# Self-Test: Reading a Nanobody Interface on a DUF4240 Domain

The target is a DUF4240 domain-containing protein; the sequence may be one domain of it. The binder is a nanobody of 124 residues.

Target sequence: MWQLVEEAAAGAAGVEEQAKRLTELLTARTPEEVVEFARLFDEQLARANRWDLWAAAYVALGGCSDDGFDYFRSWLISLGRKAFEVALADPDALAGLGYDDEDFGDGEWLLHAAGHAYEQLTGQALPPTQTRPADTSGEPFDEDDWDGLVEQFPRLAARFDLS

Starting binder sequence: DVQLVESGGGLVQPGGSLRLSCAYSGSGLYFKSVDWYRQAPGKERELVAGIRFRIGGSADSTNYADSVKGRFTISRDSAKNTVYLQMNSLKPEDTAVYYCNAKVRRGSKLYDYWGQGTQVTVSS

Backbone model:
């Protein structure tokens, strides 16, 4: 999974181009290999399904809906394995990573790459890898306490010029 | 940009019912709440009902003006990006233009956006 994500990232101008290249790489594989890629991708999305990561995304984006958090977690994967593990270890450490600020959390395109590849190979929709969403782990944050959230993520606040 | 479109207003008899709709849109924006306000001729605009959007499967929280409690119900269909105001047991004093208001976060600030309004008239 990570090898293909990182290969697609090499020389890509952003997540949209990376997603197109990933679709191309997956279309060169068997449908079974695409299903396995999608399963492993969903495992990483599940690992990142945490309230502390949602809080970091919420602060950096100025709010983050349920769909926005799906896109943010996909975007974390787009940065590659090393960056992904840094974010999971300390969400505020995202402020030190080498992405363009305008791309932050903008992972929707990548979320669909395996589905597009599978449909091109088979003419059918990619089978679901999970039948029920897992609950978000950790302690929910108070989305009304903006000042408290900004204080919790001082490095992200500094990078995105928050008050 | 943010768009708010009200519908469902009209003329109704006392004791009747209406359901107002507020369709909200704005790509990439975080909608924090949608409120219904009303303004009768010669009066100040007043809050009628509000719904505050919650993330992560938490139930949205709602609030009502005392004058409409038990008669009006605010609800949201997030799949349709629409907030409803179900108005039951309507009285002549409910006659007003009803406005949808959204609070949208842009960075550290909340901004208010307003719809154009829809007329509700309760008359025999």
């Amino acid at each position: 999974m990570w090898q293909l994500v990182e290969e697609a990232a090499a020389g890509a101008a952003g997540v949209e181009e990376q997603a197109k290249r990933l679709t191309e790489l997956l279309t060169a594989r068997t449908p079974e290999e695409v299903v396995e890629f999608a399963r492993l991708f969903d495992e990483q999305l599940a690992r990142a399904n945490r309230w502390d990561l949602w809080a970091a995304a919420y602060v950096a984006l100025g709010g983050c809906s349920d769909d926005g958090f799906d896109y943010f977690r996909s975007w974390l994967i787009s940065l590659g394995r090393k960056a992904f593990e840094v974010a999971l270890a300390d969400p505020d450490a995202l402020a030190g990573l080498g992405y363009d600020d305008e791309d932050f959390g903008d992972g929707e395109w990548l979320l669909h790459a395996a589905g597009h590849a599978y449909e091109q190979l088979t003419g059918q929709a990619l089978p679901p890898t999970q039948t029920r969403p897992a609950d978000t782990s950790g302690e929910p944050f108070d989305e009304d306490d903006w000042d408290g959230l900004v204080e919790q993520f001082p490095r992200l606040a500094a990078r995105f010029d928050l008050s | 940009d943010v768009q708010l479109v009200e519908s469902g207003g009209g003329l109704v008899q006392p004791g009747g019912s209406l359901r107002l709709s507020c369709a909200y849109s704005g790509s990439g924006l975080y909608f924090k709440s949608v409120d219904w306000y009303r303004q009768a001729p010669g009066k100040e605009r007043e809050l009628v009902a509000g719904i505050r959007f919650r993330i992560g499967g938490s139930a949205d929280s709602t609030n009502y003006a005392d004058s409409v409690k038990g008669r009006f119900t605010i609800s949201r269909d997030s799949a349709k990006n629409t907030v409803y105001l179900q108005m039951n047991s309507l009285k002549p004093e409910d006659t007003a233009v009803y406005y949808c208001n959204a609070k949208v976060r842009r960075g550290s600030k909340l901004y208010d956006y307003w719809g154009q309004g829809t007329q509700v008239t309760v008359s025999s």

Residues are numbered sequentially along each chain shown, not by an antibody scheme.

The site on the target mixes aromatic and acidic residues. Helices supply W51, W54, Y58, D66, D67, G68, Y71, E108 and W146; loops supply G62, G63, C64, S65, F141, E143 and D144.

In the starting model, all three binder loops take part. In CDR1, Y30 packs against target Y58, G63 and C64 and hydrogen-bonds to E143, while K32 pairs with D144 and also hydrogen-bonds to the backbone of E143. In CDR2, R52 and R54 form salt bridges with the acids, I55 sits among W51, W54, F141 and E143, and the backbone of G56 hydrogen-bonds to D66. In CDR3, R105 and S108 lie against W146.

Structures and outcomes alike are computed, not measured: a structure prediction model's scoring of the interface decides whether a replacement counts as helping or hurting. Each round changes the baseline, the best design so far. Try to answer before reading on.

## Round 1: G56L

Does G56L, in CDR2, weaken the interaction between the binder and the target?

Result: Yes, the interaction is predicted to weaken, and the baseline stays. Binder G56 has no side chain, and its backbone hydrogen-bonds to target D66. The model does not place L56 with confidence, so its new contacts cannot be read. One inference is that the added bulk fits poorly here in this baseline.

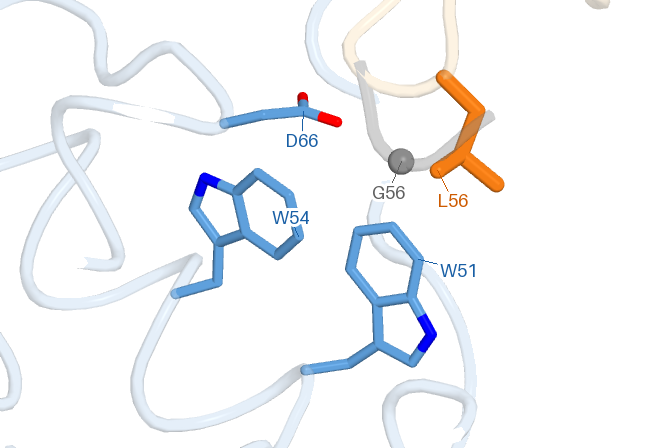
G56L laid onto the earlier design's pose, with the old side chain in gray, the new one in orange and target residues W51, W54 and D66 in blue. These views use one predicted model apiece and draw its polar contacts as dashes; only those that persist from model to model count as bonds in the text.

## Round 2: I55K

Could you say whether I55K, in CDR2, is a favourable change for binding the target?

Result: Unfavourable, by prediction; the baseline is unchanged. Binder I55 packs against target W51, W54, F141 and E143, and its backbone hydrogen-bonds to E143. K55 has no reliable modelled position. Lysine's charge probably suits this largely aromatic pocket less well than a nonpolar side chain, even with an acid nearby.

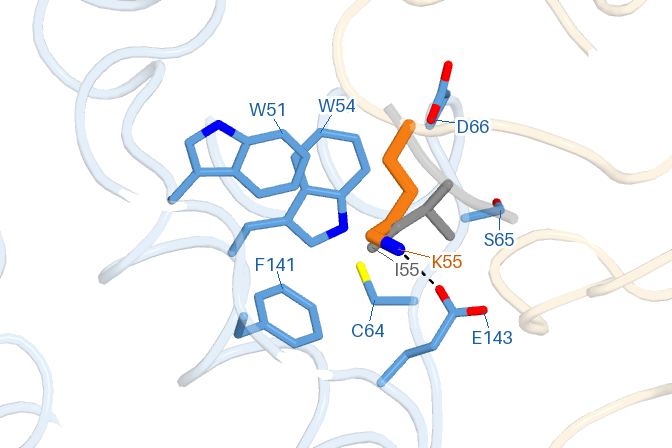
I55K, with target residues W51, W54, C64, S65, D66, F141 and E143 drawn.

## Round 3: I55W

What is I55W likely to do to binding?

Result: Likely diminish it, according to the model, so I55 remains in the baseline. The old residue has the same contacts with W51, W54, F141 and E143 as before, and the placement of W55 is uncertain. Tryptophan is nonpolar enough for aromatic neighbours, so the likelier problem is its size.

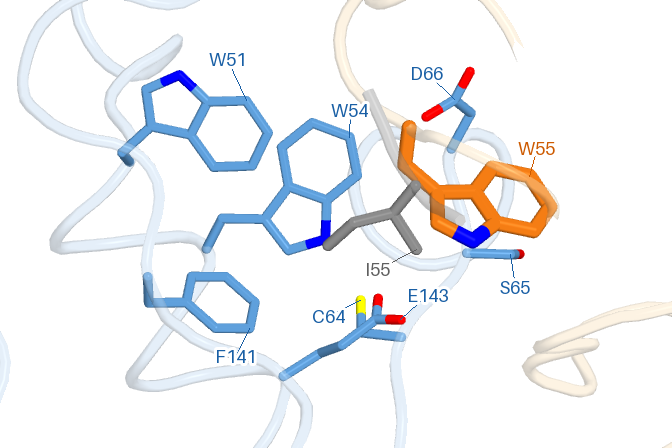
I55W, with target residues W51, W54, C64, S65, D66, F141 and E143 drawn.

## Round 4: I55Q

Does I55Q weaken the interaction between the binder and the target?

Result: Yes, it is expected to weaken it, and the baseline holds. Glutamine is uncharged and far smaller than tryptophan, but it is polar. That polarity may be a poor exchange for isoleucine's packing against target W51, W54 and F141. Again the model gives no trustworthy pose for the new side chain.

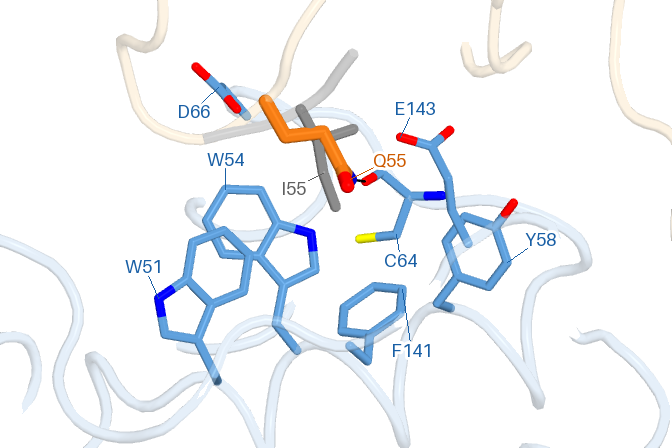
I55Q, with target residues W51, W54, Y58, C64, D66, F141 and E143 drawn.

## Round 5: I55V and G56P

Are I55V and G56P, made together in CDR2, a favourable change for binding the target?

Result: No, the pair is predicted to be unfavourable, and the baseline stays. Two contact points change at once: I55 in its aromatic pocket and G56 with its backbone hydrogen bond to target D66. Neither V55 nor P56 is placed confidently. Valine is only slightly smaller than isoleucine, but this round cannot say which replacement does the harm.

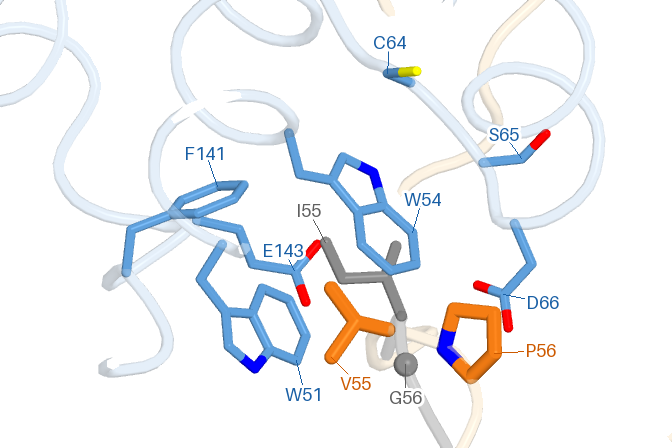
I55V and G56P laid onto the earlier design's pose, with target residues W51, W54, C64, S65, D66, F141 and E143 drawn.

## Round 6: R52Q

What is R52Q, in CDR2, likely to do to binding?

Result: Likely nothing much; the prediction is about level, and R52 stays in the baseline. Binder R52 forms a salt bridge with target D144, whereas uncharged Q52 keeps no lasting contact with the target. The small effect suggests that this salt bridge contributes little, perhaps because K32 and R54 also pair with D144.

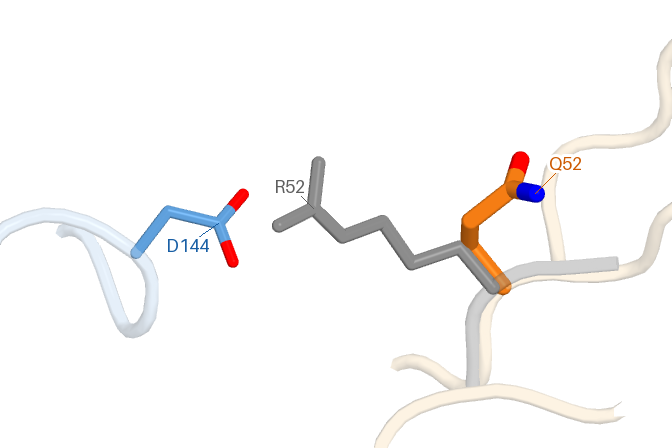
R52Q, with target residue D144 drawn.

## Round 7: R54D and G107S

Do R54D, in CDR2, and G107S, in CDR3, together weaken the interaction between the binder and the target?

Result: Yes, the pair is predicted to weaken it, and the baseline is kept. Binder R54 forms salt bridges with target E143 and D144; G107 has only a slight contact with W146. Neither new residue is confidently placed. Putting an acid opposite two acids should cause repulsion, which makes R54D a plausible culprit, but the round does not separate the two.

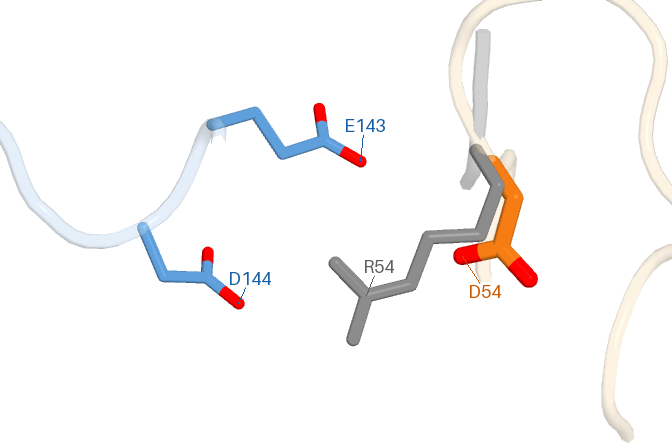
R54D, with target residues E143 and D144 drawn.

## Round 8: R52K and G56P

Would you call R52K and G56P, both in CDR2, a favourable change for binding the target?

Result: Unfavourable as a pair, the model predicts, so neither is carried forward. R52 gives up its place opposite target D144 to another positive residue, while G56, whose backbone hydrogen-bonds to D66, becomes proline. Neither new pose is reliable. Since R52K preserves the charge, suspicion leans towards G56P, but it is not proven here.

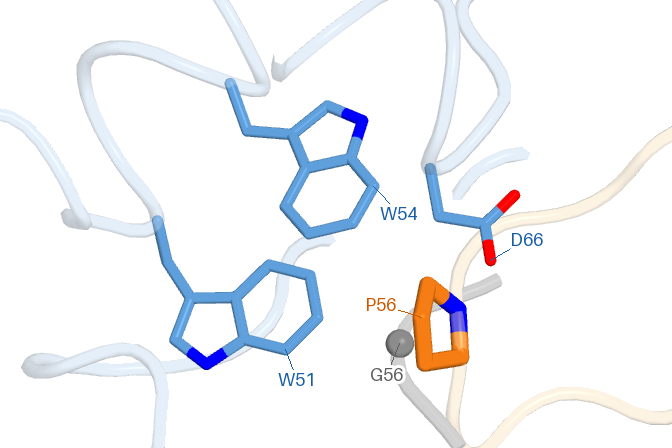
G56P, with target residues W51, W54 and D66 drawn.

## Round 9: S108P

What is S108P, in CDR3, likely to do to binding?

Result: Likely enhance it, by prediction, and S108P joins the baseline. Binder S108 packs against target W146; P108 keeps that contact and adds L162 and S163. Nearby, R105 moves from W146 to Y58, and the backbones of binder G107 and target G62 form a hydrogen bond. Proline's less polar surface probably suits W146 better than serine's.

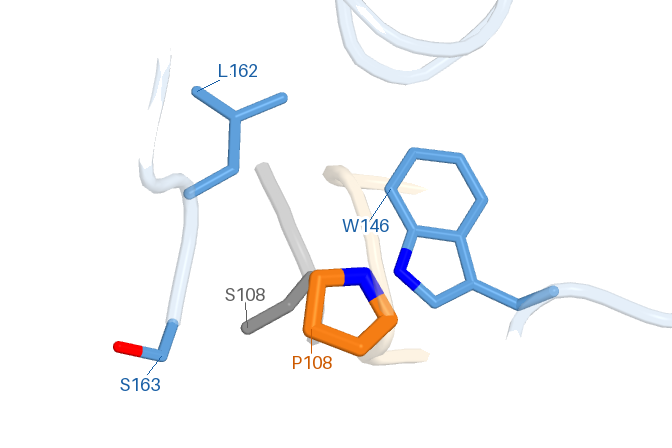
S108P, with target residues W146, L162 and S163 drawn.

## Round 10: Y30L and G107V

Do Y30L, in CDR1, and G107V, in CDR3, weaken the interaction between the binder and the target?

Result: Yes, by a large margin in the prediction; the baseline stays. Binder Y30 packs against target Y58, G63, C64 and S65 and hydrogen-bonds to E143. Leucine can pack but has no side-chain group for that hydrogen bond. G107 meanwhile holds its backbone link to G62. Both new residues lack a dependable pose, and the damage cannot be divided between them.

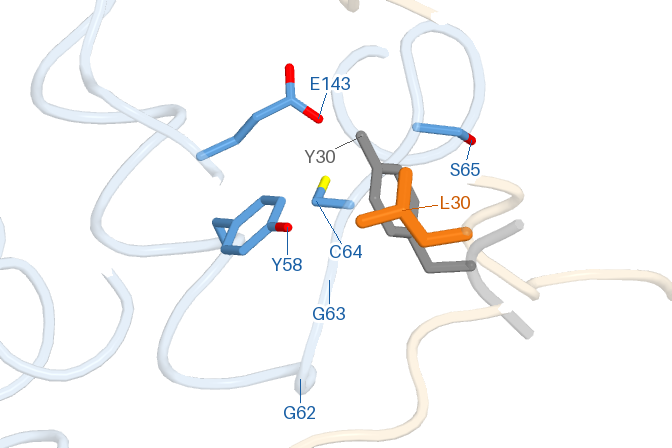
Y30L, with target residues Y58, G62, G63, C64, S65 and E143 drawn.

## Round 11: R52K

Is R52K, now on its own, a favourable change for binding the target?

Result: Neutral, by prediction, so the baseline keeps R52. In this baseline R52 only grazes target D144, and K52 makes no lasting contact. Binder K32 gains a salt bridge with E143. With so little contact to lose, a near-level result is unsurprising. It also adds to the suspicion of G56P in the earlier pair, although the baseline has since changed.

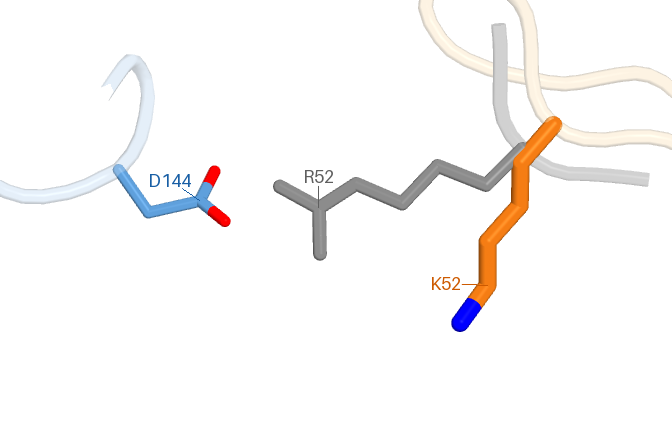
R52K, with target residue D144 drawn.

## Round 12: R105V

What is R105V, in CDR3, likely to do to binding?

Result: Likely nothing significant, the model suggests, and R105 stays. Binder R105 packs against and hydrogen-bonds to target Y58; V105 has only slight contact with Y58, G62 and G63. Y30, K32 and I55 each gain a contact with E143, while P108 loses L162 and S163. These gains and losses may roughly cancel.

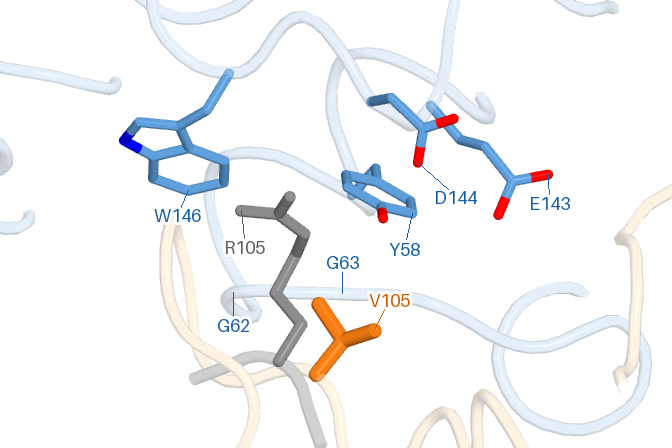
R105V, with target residues Y58, G62, G63, E143, D144 and W146 drawn.

## Round 13: K32Y and I55L

Do K32Y, in CDR1, and I55L, in CDR2, weaken the interaction between the binder and the target?

Result: No, the interaction is predicted to tighten, and both replacements enter the baseline. K32 gives up a salt bridge with target D144, which Y32 only touches lightly. L55 keeps the contacts of I55 with W51, W54, F141 and E143, adds Y58 and S65, and has a backbone hydrogen bond to E143. R52 also pairs with E143. The wider packing of L55 may help, but the credit cannot be assigned to either replacement.

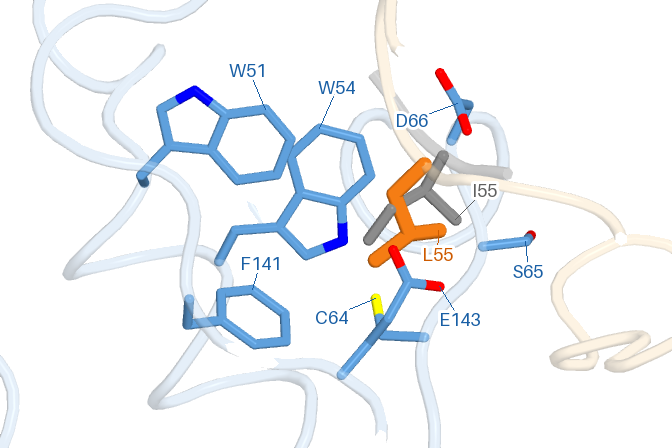
I55L, with target residues W51, W54, C64, S65, D66, F141 and E143 drawn.

## Round 14: L55M

Could L55M be a favourable change for binding the target?

Result: Neither favourable nor harmful, by prediction; L55 stays in the baseline. M55 still packs against target W51, W54, Y58, F141 and E143, but loses S65 and the backbone hydrogen bond to E143. Binder Y32 now packs against E143. Both side chains are nonpolar and similar in size, which probably explains the near-tie.

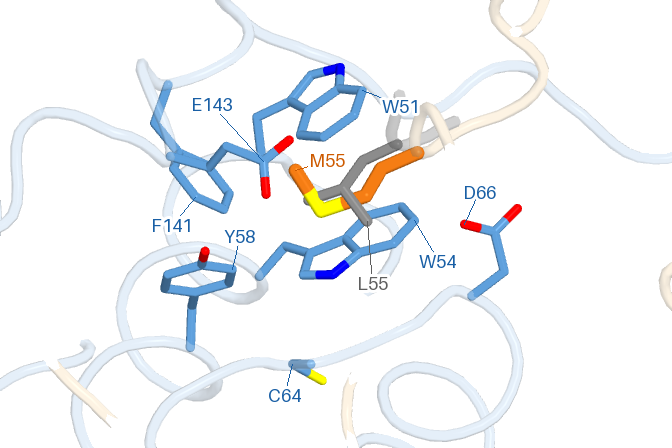
L55M, with target residues W51, W54, Y58, C64, D66, F141 and E143 drawn.

## Round 15: R105Y

What is R105Y likely to do to binding?

Result: Likely diminish it, on the model's evidence, and R105 is retained. The arginine packs against and hydrogen-bonds to target Y58. Y105 turns to other partners, hydrogen-bonding to D144 and packing against W146. The new contacts look reasonable in themselves, so the list alone does not explain the loss.

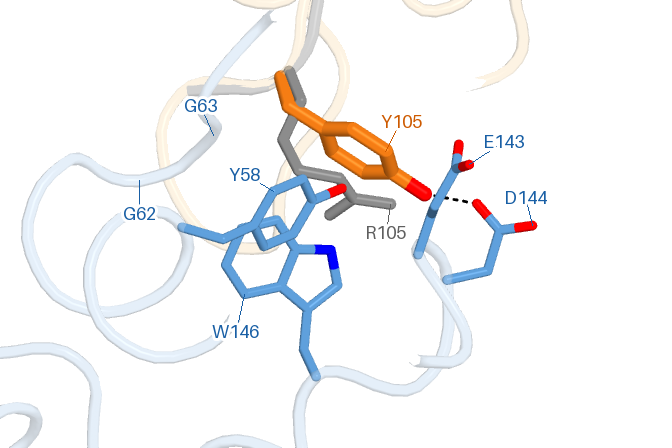
R105Y, with target residues Y58, G62, G63, E143, D144 and W146 drawn.

## Round 16: P108F

Does P108F weaken the interaction between the binder and the target?

Result: Yes, the predicted loss is large, and P108 stays. Both the proline and the phenylalanine pack against target W146, so the contacts do not account for the drop. Phenylalanine's greater bulk is a possible reason, but only an inference.

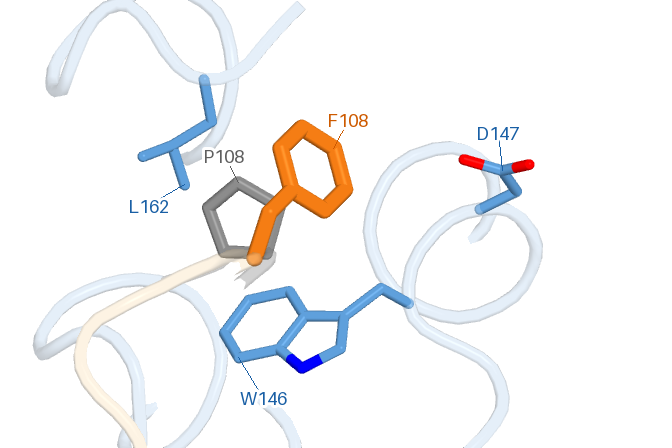
P108F, with target residues W146, D147 and L162 drawn.

## Round 17: G56L on the present baseline

Is G56L, tried once more, a favourable change for binding the target?

Result: Yes, favourable by prediction, and it joins the baseline. The backbone hydrogen bond from binder G56 to target D66 goes, as does the R52 salt bridge with E143, but L56 packs against W51. Nonpolar contact with that tryptophan may outweigh the losses. The first attempt was made with K32, I55 and S108 in place; which of those differences matters is not isolated.

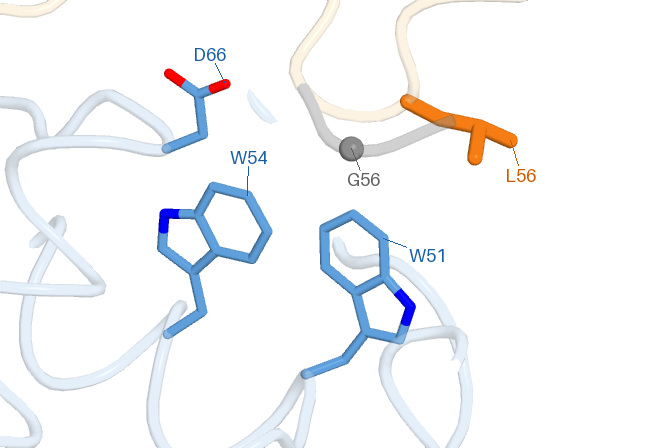
G56L, with target residues W51, W54 and D66 drawn.

## The best design

The last baseline is the overall best. It carries K32Y, I55L, G56L and S108P, and is predicted to be far better than the start, with a confidently modelled interface.

Final binder sequence: DVQLVESGGGLVQPGGSLRLSCAYSGSGLYFYSVDWYRQAPGKERELVAGIRFRLLGSADSTNYADSVKGRFTISRDSAKNTVYLQMNSLKPEDTAVYYCNAKVRRGPKLYDYWGQGTQVTVSS

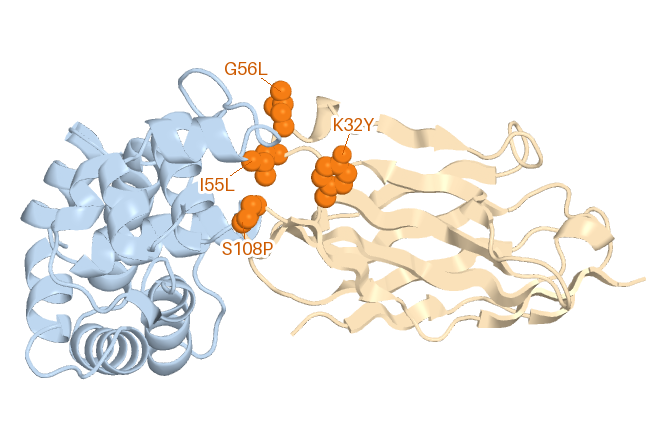
The whole final complex, with the target in pale blue, the binder in pale orange and the side chains that differ from the start as orange spheres.

## What this target wants from a binder

The predictions favor a nonpolar, medium-sized side chain at binder position 55, facing target W51, W54 and F141. Leucine and methionine score about alike; lysine, glutamine and tryptophan all do worse than isoleucine. Valine is tested only beside G56P, so it remains open.

Position 56 depends on its surroundings: leucine hurts in the first baseline and helps in the last. Proline there appears in two losing pairs and is best avoided, though it is never tested alone.

At 108, proline is favored over serine against W146, and phenylalanine is strongly disfavored. At 105, arginine and valine are nearly equal, while tyrosine is worse.

Tyrosine at 30, arginine at 54 and glycine at 107 are sensible to keep, but the evidence comes only from paired replacements. An acid at 54 would face target E143 and D144, a poor match of charge. Position 52 is more forgiving, since glutamine and lysine each leave the prediction about level. Tyrosine at 32 is acceptable in the best design, but its own contribution is unknown.